User: The target is ribosome-binding factor A from a Parcubacteria group bacterium, and the starting design is a nanobody. Residues are numbered straight along each chain.
Target sequence: MKERRRERLASFIREELPDFFKQEFDVLVNVLISILHIEITESGARTDVFVSVFPDDHKEQVAKALKMRENKAAHFLRSRLRSKYAPAVRFHVR
Starting design: QVQLQESGGGLVQAGGSLRLSCAASGNTISKRAMGWYRQAPGKEREFVAAIDVKGRTKYADSVKGRFTISRDNAKNTVYLQMNSLKPEDTAVYYCASNLLTYWGQGTQVTVSS

Predicted complex (target, then binder):
Amino acid sequence: MKERRRERLASFIREELPDFFKQEFDVLVNVLISILHIEITESGARTDVFVSVFPDDHKEQVAKALKMRENKAAHFLRSRLRSKYAPAVRFHVR
Amino acid sequence: QVQLQESGGGLVQAGGSLRLSCAASGNTISKRAMGWYRQAPGKEREFVAAIDVKGRTKYADSVKGRFTISRDNAKNTVYLQMNSLKPEDTAVYYCASNLLTYWGQGTQVTVSS
């Protein structure tokens, strides 16, 4: 996948992914989850999403919840991209 | 749900100060973690500061010691005091509520050398 195409895809995912967070975590009003950056593999097969969690004492809870939802996130992104294929999604809490 | 409106941006000389405000409506912010983010031209939106319901704060390394986030729950408002401004602080500043699900329209901050 060309670098410009990966950059456009990452920008699109950054703009769309907050809706997924809203769907899945709206009840967590006392926690701020921030997207730090997004990396897409050269093949386009995997999207790595790096996030921070505030306050820090919620990191483990949020990391577990995100891990459990990686496949659901991939499905969500496939539908927003209007793509026949969904990239794998991996969340990394920093 | 909650609607956010940023204000207080403008043009300022390097070394100067600005105070940004984020007025919330539609719901109270007293039980919400709140944050400030910024986006410079051609760059991704980046984290600046956050404050939780207990008043605990976190800052990006690039602004520690210069910026202060605070909240006034009675006014349903969050503030960002920005001191010792540098040209690299030039950006549109956004207020956000929990999970990045509620954003304001942004306020432009321009720091001239």
How does the starting design sit on the target?

Advisor: Everything here is computed, structures and outcomes alike: no binder was made or tested, and binding effects are predictions. In the model, CDR1 and CDR3 lie along the target's loop from Phe25 to Val31 and the strand after it. Binder Ala33 pairs backbone to backbone with the target's Val29, while binder Leu99 packs on Phe25 and Asp26, and Leu100 on Ile33 and Ser34. CDR2 covers the target's Phe54 and Pro55, with binder Arg56 in a salt bridge to Asp57. From the framework, binder Glu44 forms a salt bridge with the target's Arg14.

User: The first step combines alanine 33 to glycine in CDR1 with asparagine 98 to isoleucine and threonine 101 to glycine in CDR3. If all three were made, would predicted binding suffer?

Advisor: Yes, it would be expected to suffer badly, so the template stays. Ala33 had its backbone pairing with the target's Val29 and packed on Asn30, Val31 and Leu32; Asn98 packed on Val29, and Thr101 only grazed Pro18 and Lys22. The variant has no reliably modelled placement, so its new contacts can't be read, and the three substitutions can't be separated here.

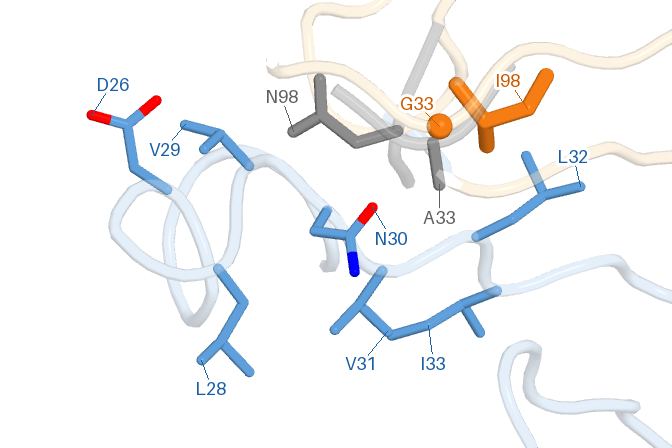
Asparagine 98 to isoleucine and alanine 33 to glycine, old side chains in gray and new in orange, with target residues including Val29, Asn30 and Leu32 in blue. Here and below, any dashes link polar atoms that lie close in one sampled model; a bond that most other predictions lack is treated as absent in the text.

User: Next, aspartate 52 to valine in CDR2. Is it a favourable change for predicted binding?

Advisor: No, it is predicted to be unfavourable, and the template is unchanged. Asp52 packed on the target's Phe54 and Pro55. Val52 keeps both and adds Asn30, while binder Ala33 loses its packing on Val31. That one loss is a thin explanation; the contacts don't really account for the result.

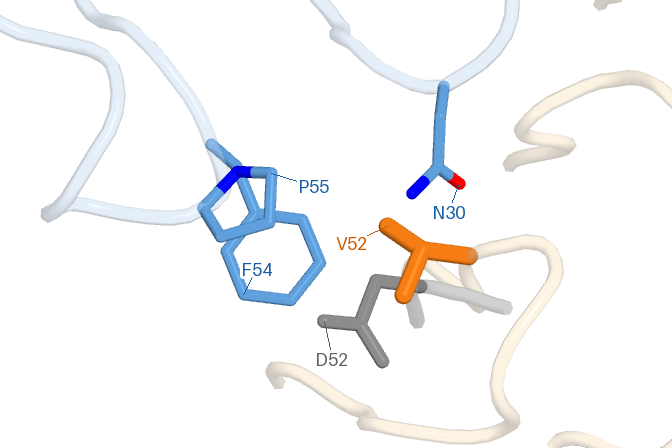
Aspartate 52 to valine, with the target's Asn30, Phe54 and Pro55.

User: The same position again: aspartate 52 to lysine, together with tyrosine 102 to phenylalanine in CDR3. Is this variant an improvement or a regression over the template in predicted binding?

Advisor: A regression, and a large one by prediction; neither substitution is kept. Asp52 had been packing on the target's Phe54 and Pro55, and Tyr102 was only brushing Lys22 and Asp26. With both changed, the model settles on no dependable placement. The old contacts show no clear reason, and the pair can't be untangled.

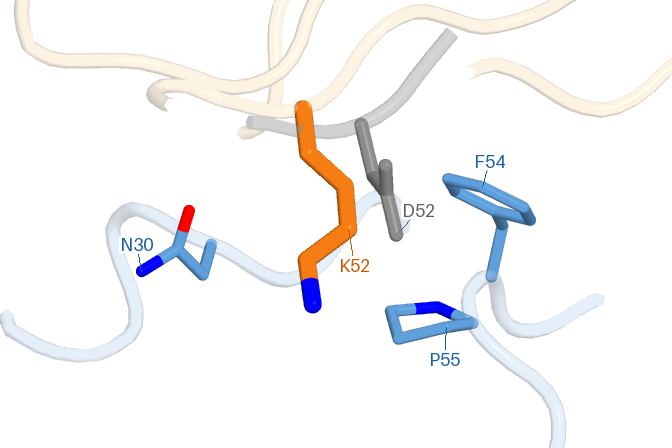
Aspartate 52 to lysine, with the target's Asn30, Phe54 and Pro55.

User: Now asparagine 98 to isoleucine by itself. If it were made, would predicted binding suffer?

Advisor: Yes, heavily, according to the prediction, and Asn98 stays. On this template the substitution is enough by itself to cost the model its confident placement, though that doesn't clear the other two changes in the first step. Asn98 packed on the target's Val29. Isoleucine swaps a polar side chain for a greasy, branched one, which may not suit the loop as it now lies.

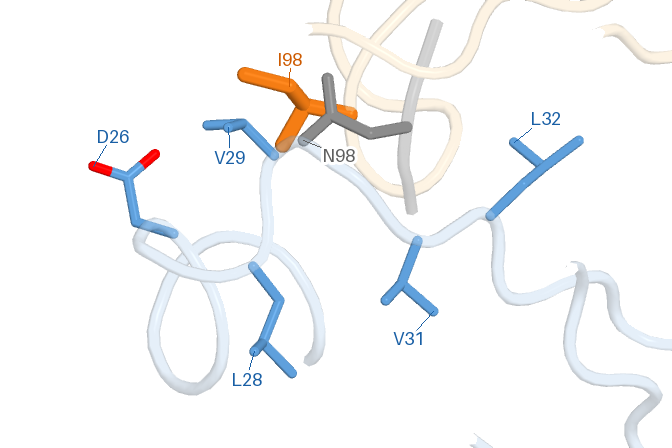
Asparagine 98 to isoleucine, with target residues including Val29, Val31 and Leu32.

User: Arginine 32 to asparagine in CDR1, with leucine 99 to aspartate in CDR3: favourable for predicted binding or not?

Advisor: Unfavourable, by prediction, so the template stands. Arg32 packed on the target's Val29, and Leu99 on Phe25 and Asp26. The variant's placement is too uncertain to read. A likely contributor is the new acid at 99, which would give up greasy contact with Phe25 and sit near the like-charged Asp26, but the share due to position 32 is unknown.

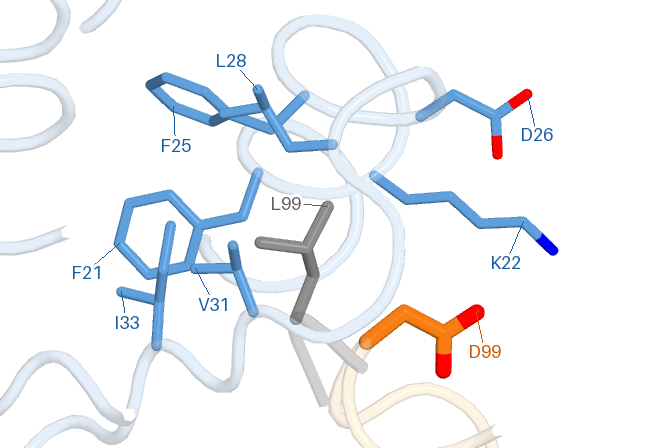
Leucine 99 to aspartate, with target residues including Phe21, Phe25 and Asp26.

User: The next step takes arginine 32 to lysine and glycine 35 to serine in CDR1, plus isoleucine 51 to histidine in CDR2. Does the variant improve or regress against the template in predicted binding?

Advisor: Neither; it is predicted to perform about on par, and the template is kept. Arg32's packing on the target's Val29 thins to a light touch on Val29 and Asn30. Positions 35 and 51 make only slight contact with Leu32 and Phe54, before and after. Lysine keeps the positive charge at 32, which may help it pass as a substitute.

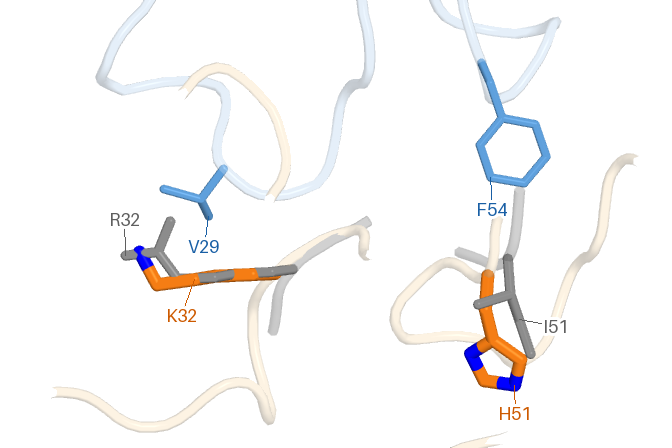
Arginine 32 to lysine and isoleucine 51 to histidine, with the target's Val29 and Phe54.

User: Serine 97 to proline, at the start of CDR3. If it were made, would predicted binding suffer?

Advisor: No, it is predicted to improve, and Pro97 joins the template. The residue itself grazes the target's Leu32 either way. Elsewhere, binder Leu99 gains packing on Phe21, but Ala33 loses Val31, Tyr37 loses its packing on Ser34, and Glu44 comes near the like-charged Glu15. That mixed balance doesn't explain the gain.

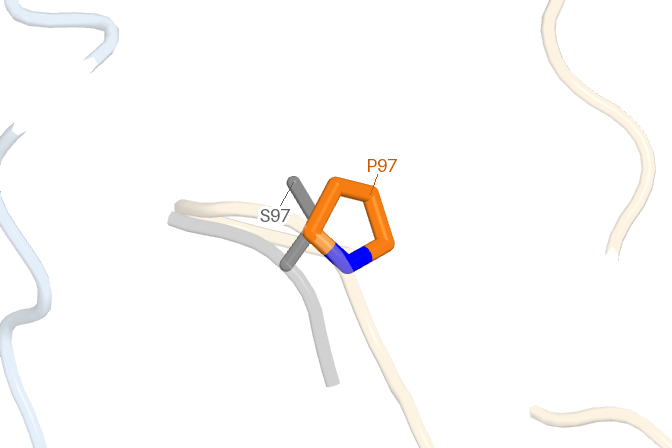
Serine 97 to proline, with no target residue close enough to be drawn.

User: Lysine 31 to threonine in CDR1. Is that favourable for predicted binding?

Advisor: It is neutral by prediction, neither helpful nor harmful, and isn't carried forward. Lysine and threonine alike make only faint contact with the target's Val29. With so little resting on this side chain, losing its charge and length would be expected to matter little.

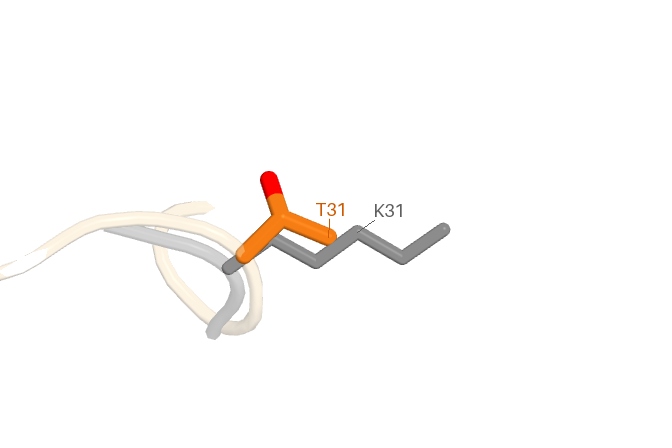
Lysine 31 to threonine, with no target residue close enough to be drawn.

User: Valine 53 to serine in CDR2 and leucine 99 to glutamine in CDR3, made together. An improvement or a regression over the template in predicted binding?

Advisor: An improvement, by prediction, and both enter the template. The backbone at 53 already hydrogen-bonded to the target's Asn30; Ser53 adds a side-chain hydrogen bond to the same residue. Gln99 gives up Leu99's packing on Phe21 and Ile33, keeps Lys22 and Phe25, and hydrogen-bonds to the backbone of Val31. Polar side chains seem to suit both spots, though the step doesn't show which one matters more.

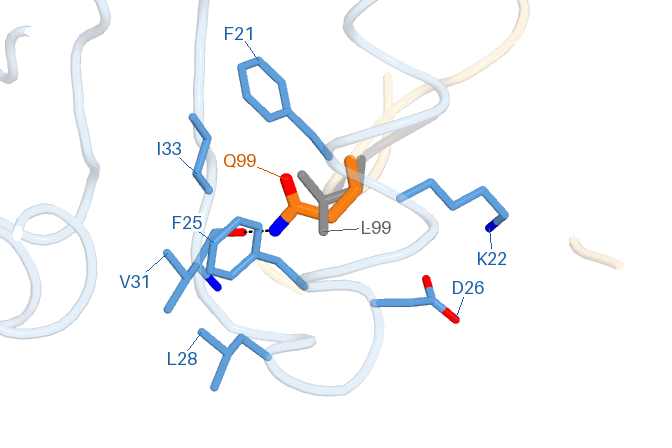
Leucine 99 to glutamine, with target residues including Lys22, Phe25 and Val31.

User: Three at once: isoleucine 51 to threonine and lysine 58 to arginine in CDR2, and proline 97 back to serine in CDR3. Would predicted binding suffer?

Advisor: No, it is expected to improve again, and all three are kept. Positions 51 and 97 still only graze the target's Phe54 and Leu32. The visible change is at 58: arginine keeps lysine's packing on Phe54 and salt bridge with Asp56, adds a hydrogen bond to the backbone of Val53, and no longer crowds the target's like-charged Lys59. That makes Arg58 the likeliest source of the gain, but it wasn't tried alone.

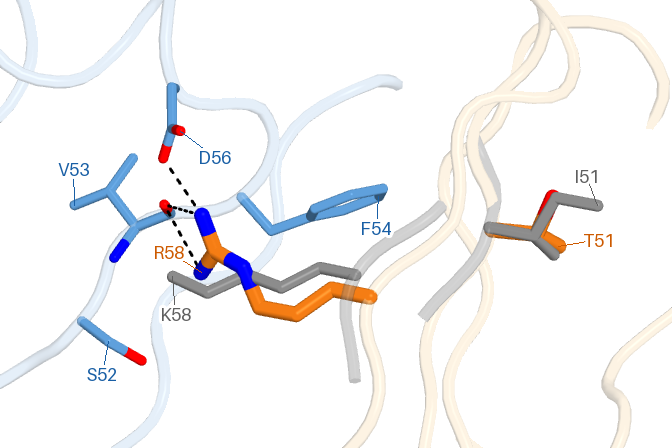
Lysine 58 to arginine and isoleucine 51 to threonine, with the target's Ser52, Val53, Phe54 and Asp56.

User: Arginine 58 to histidine, then. Favourable for predicted binding?

Advisor: No, unfavourable by prediction, and Arg58 remains. Histidine still packs on the target's Phe54 but loses the salt bridge with Asp56 and the hydrogen bond to Val53's backbone. It is shorter and mostly uncharged at neutral pH, which probably explains the loss.

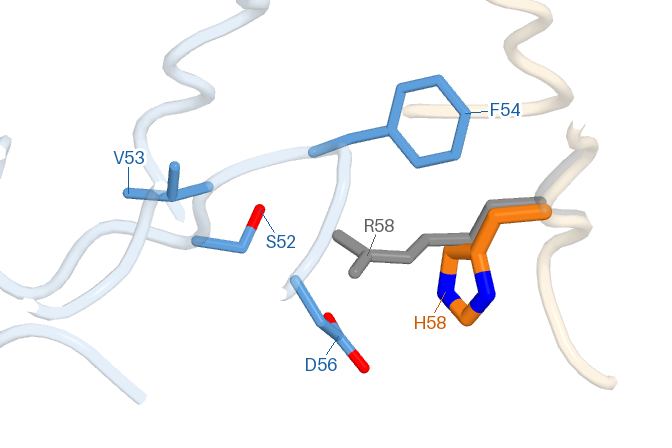
Arginine 58 to histidine, with the target's Ser52, Val53, Phe54 and Asp56.

User: Alanine 50 to lysine and arginine 56 to glutamate, both in CDR2. Does the pair improve or regress against the template in predicted binding?

Advisor: It regresses sharply in the prediction, so neither is adopted. Ala50 packed on the target's Phe54; Arg56 packed on Pro55 and held its salt bridge with Asp57. The variant has no trustworthy placement. Glutamate would put a negative charge where a positive one had faced Asp57, a plausible cause, but lysine at 50 may share the blame.

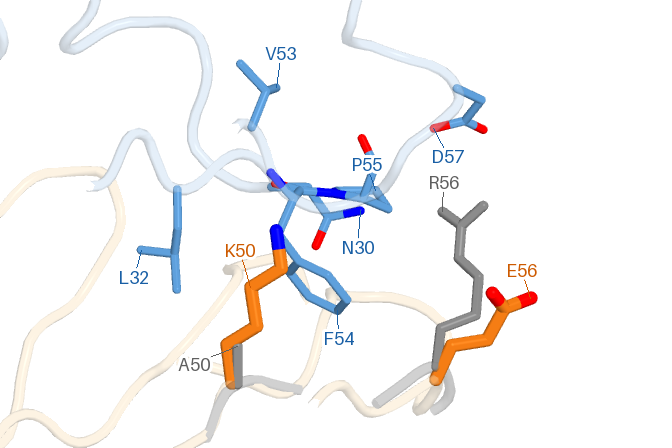
Arginine 56 to glutamate and alanine 50 to lysine, laid onto the earlier design's pose, with target residues including Phe54, Pro55 and Asp57.

User: Back to 58: arginine 58 to tyrosine. Would predicted binding suffer?

Advisor: Yes, severely, by prediction, and the template holds. Tyr58 keeps no lasting contact with the target, so the packing on Phe54, the salt bridge with Asp56 and the hydrogen bond to Val53's backbone all go. Hydrogen bonds from binder Ala33 and Asp52 to Asn30, and from Arg45 to Arg14, disappear too. As with histidine, the missing positive charge is the likely problem.

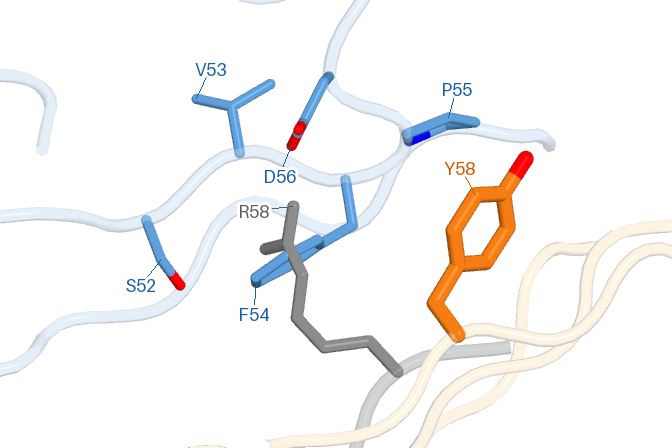
Arginine 58 to tyrosine, with target residues including Val53, Phe54 and Asp56.

User: Asparagine 98 to isoleucine returns, now with leucine 100 to tyrosine, both in CDR3. Is the pair favourable for predicted binding?

Advisor: Neutral, as predicted, so the template keeps Asn98 and Leu100. Asn98 had only light contacts along the target's loop; Ile98 packs on Phe21 and Ile33. Leu100 packed on Pro18, whereas Tyr100 finds no steady partner. The gain and the loss may offset each other. Isoleucine at 98, so costly on the starting design, is tolerated in this setting.

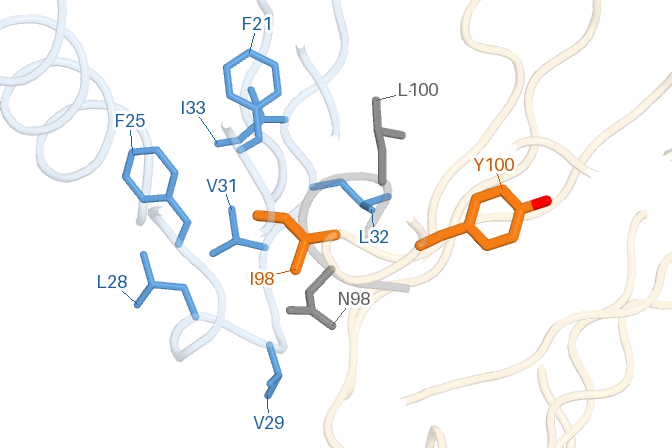
Asparagine 98 to isoleucine and leucine 100 to tyrosine, with target residues including Phe21, Phe25 and Ile33.

User: Asparagine 98 to leucine, alone. Improvement or regression over the template in predicted binding?

Advisor: An improvement, by prediction, and Leu98 enters the template. It packs on the target's Phe21, Phe25 and Ile33, where Asn98 made only light contacts. Binder Gln99 also gains a backbone hydrogen bond to Lys22, while Arg32 loses its packing on Val29. A greasy side chain among greasy neighbours is the probable reason.

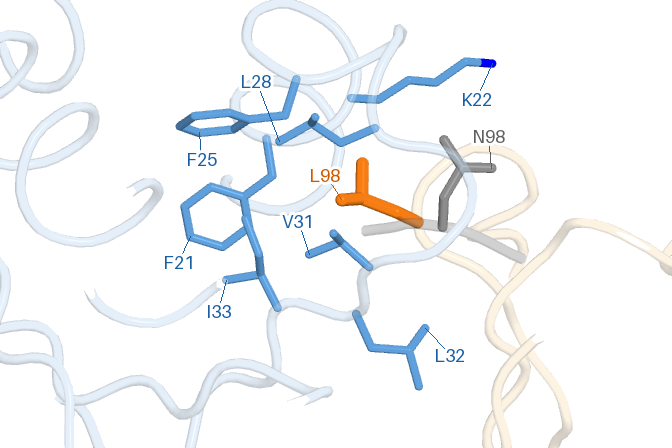
Asparagine 98 to leucine, with target residues including Phe21, Phe25 and Ile33.

User: Finally, alanine 33 to leucine in CDR1. Would predicted binding suffer?

Advisor: Yes, by a wide margin in the prediction, and Ala33 stays. Leu33 loses the backbone pairing with the target's Val29 and the packing on Asn30, and the whole pose shifts. Binder Tyr37 loses its hydrogen bond to Ser34, and Glu44 its salt bridge with Arg14; new contacts from Lys31 and Phe47 don't make up for it. Leucine is probably too bulky for this close approach.

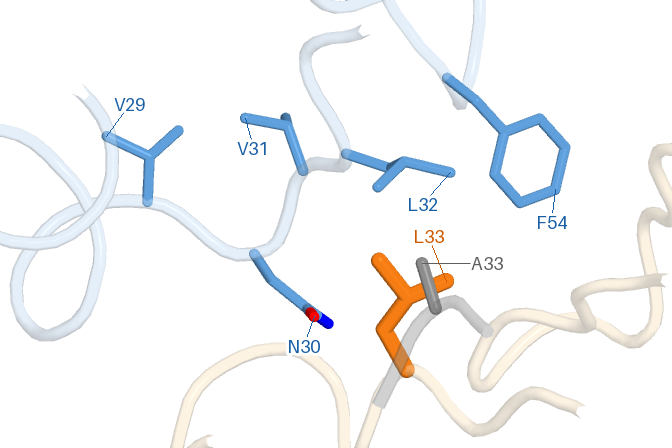
Alanine 33 to leucine, with target residues including Val29, Asn30 and Leu32.

User: Which design ends up best, and what does this target want from a binder?

Advisor: The best is the template with Leu98. It differs from the start by Thr51, Ser53, Arg58, Leu98 and Gln99, and is predicted to bind far better.
Final design: QVQLQESGGGLVQAGGSLRLSCAASGNTISKRAMGWYRQAPGKEREFVAATDSKGRTRYADSVKGRFTISRDNAKNTVYLQMNSLKPEDTAVYYCASLQLTYWGQGTQVTVSS

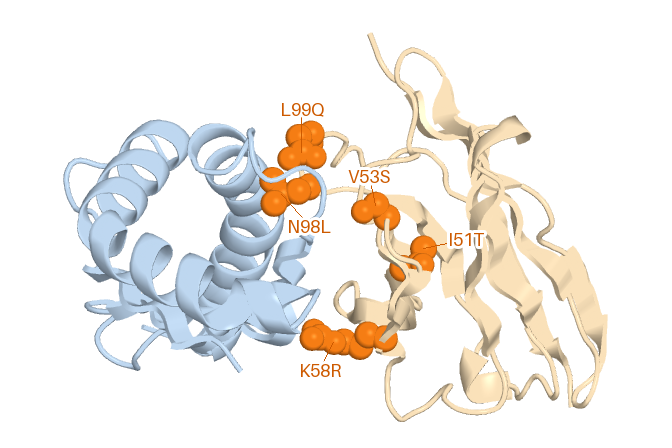
The whole final complex, target in pale blue and binder in pale orange, with the side chains that differ from the start as orange spheres.

The predictions favor a small residue at 33, where alanine lets the backbone pair with the target's Val29; leucine fails there, and glycine was only tried in a losing trio. At 98 they favor leucine, against Phe21, Phe25 and Ile33; isoleucine's fate depends on the rest of the design. At 99, glutamine suits the mix of polar groups and exposed backbone, while aspartate came with a loss that position 32 may share.

In CDR2, position 58 wants a long, positive side chain, best as arginine, to reach Asp56 and Val53's backbone; avoid histidine and tyrosine. Keep Asp52, which hydrogen-bonds to Asn30 in the final model: valine is worse, and lysine failed alongside another change. Serine at 53 also bonds Asn30. Small Ala50 against Phe54 and positive Arg56 facing Asp57 look worth keeping, though they were only changed together.

In the framework, Tyr37 reaches Ser34, Glu44 pairs with Arg14, and Arg45 with Glu15; none was substituted, so their worth is inferred from contacts. Positions that only graze the target, such as 31, 51 and 97, appear more forgiving.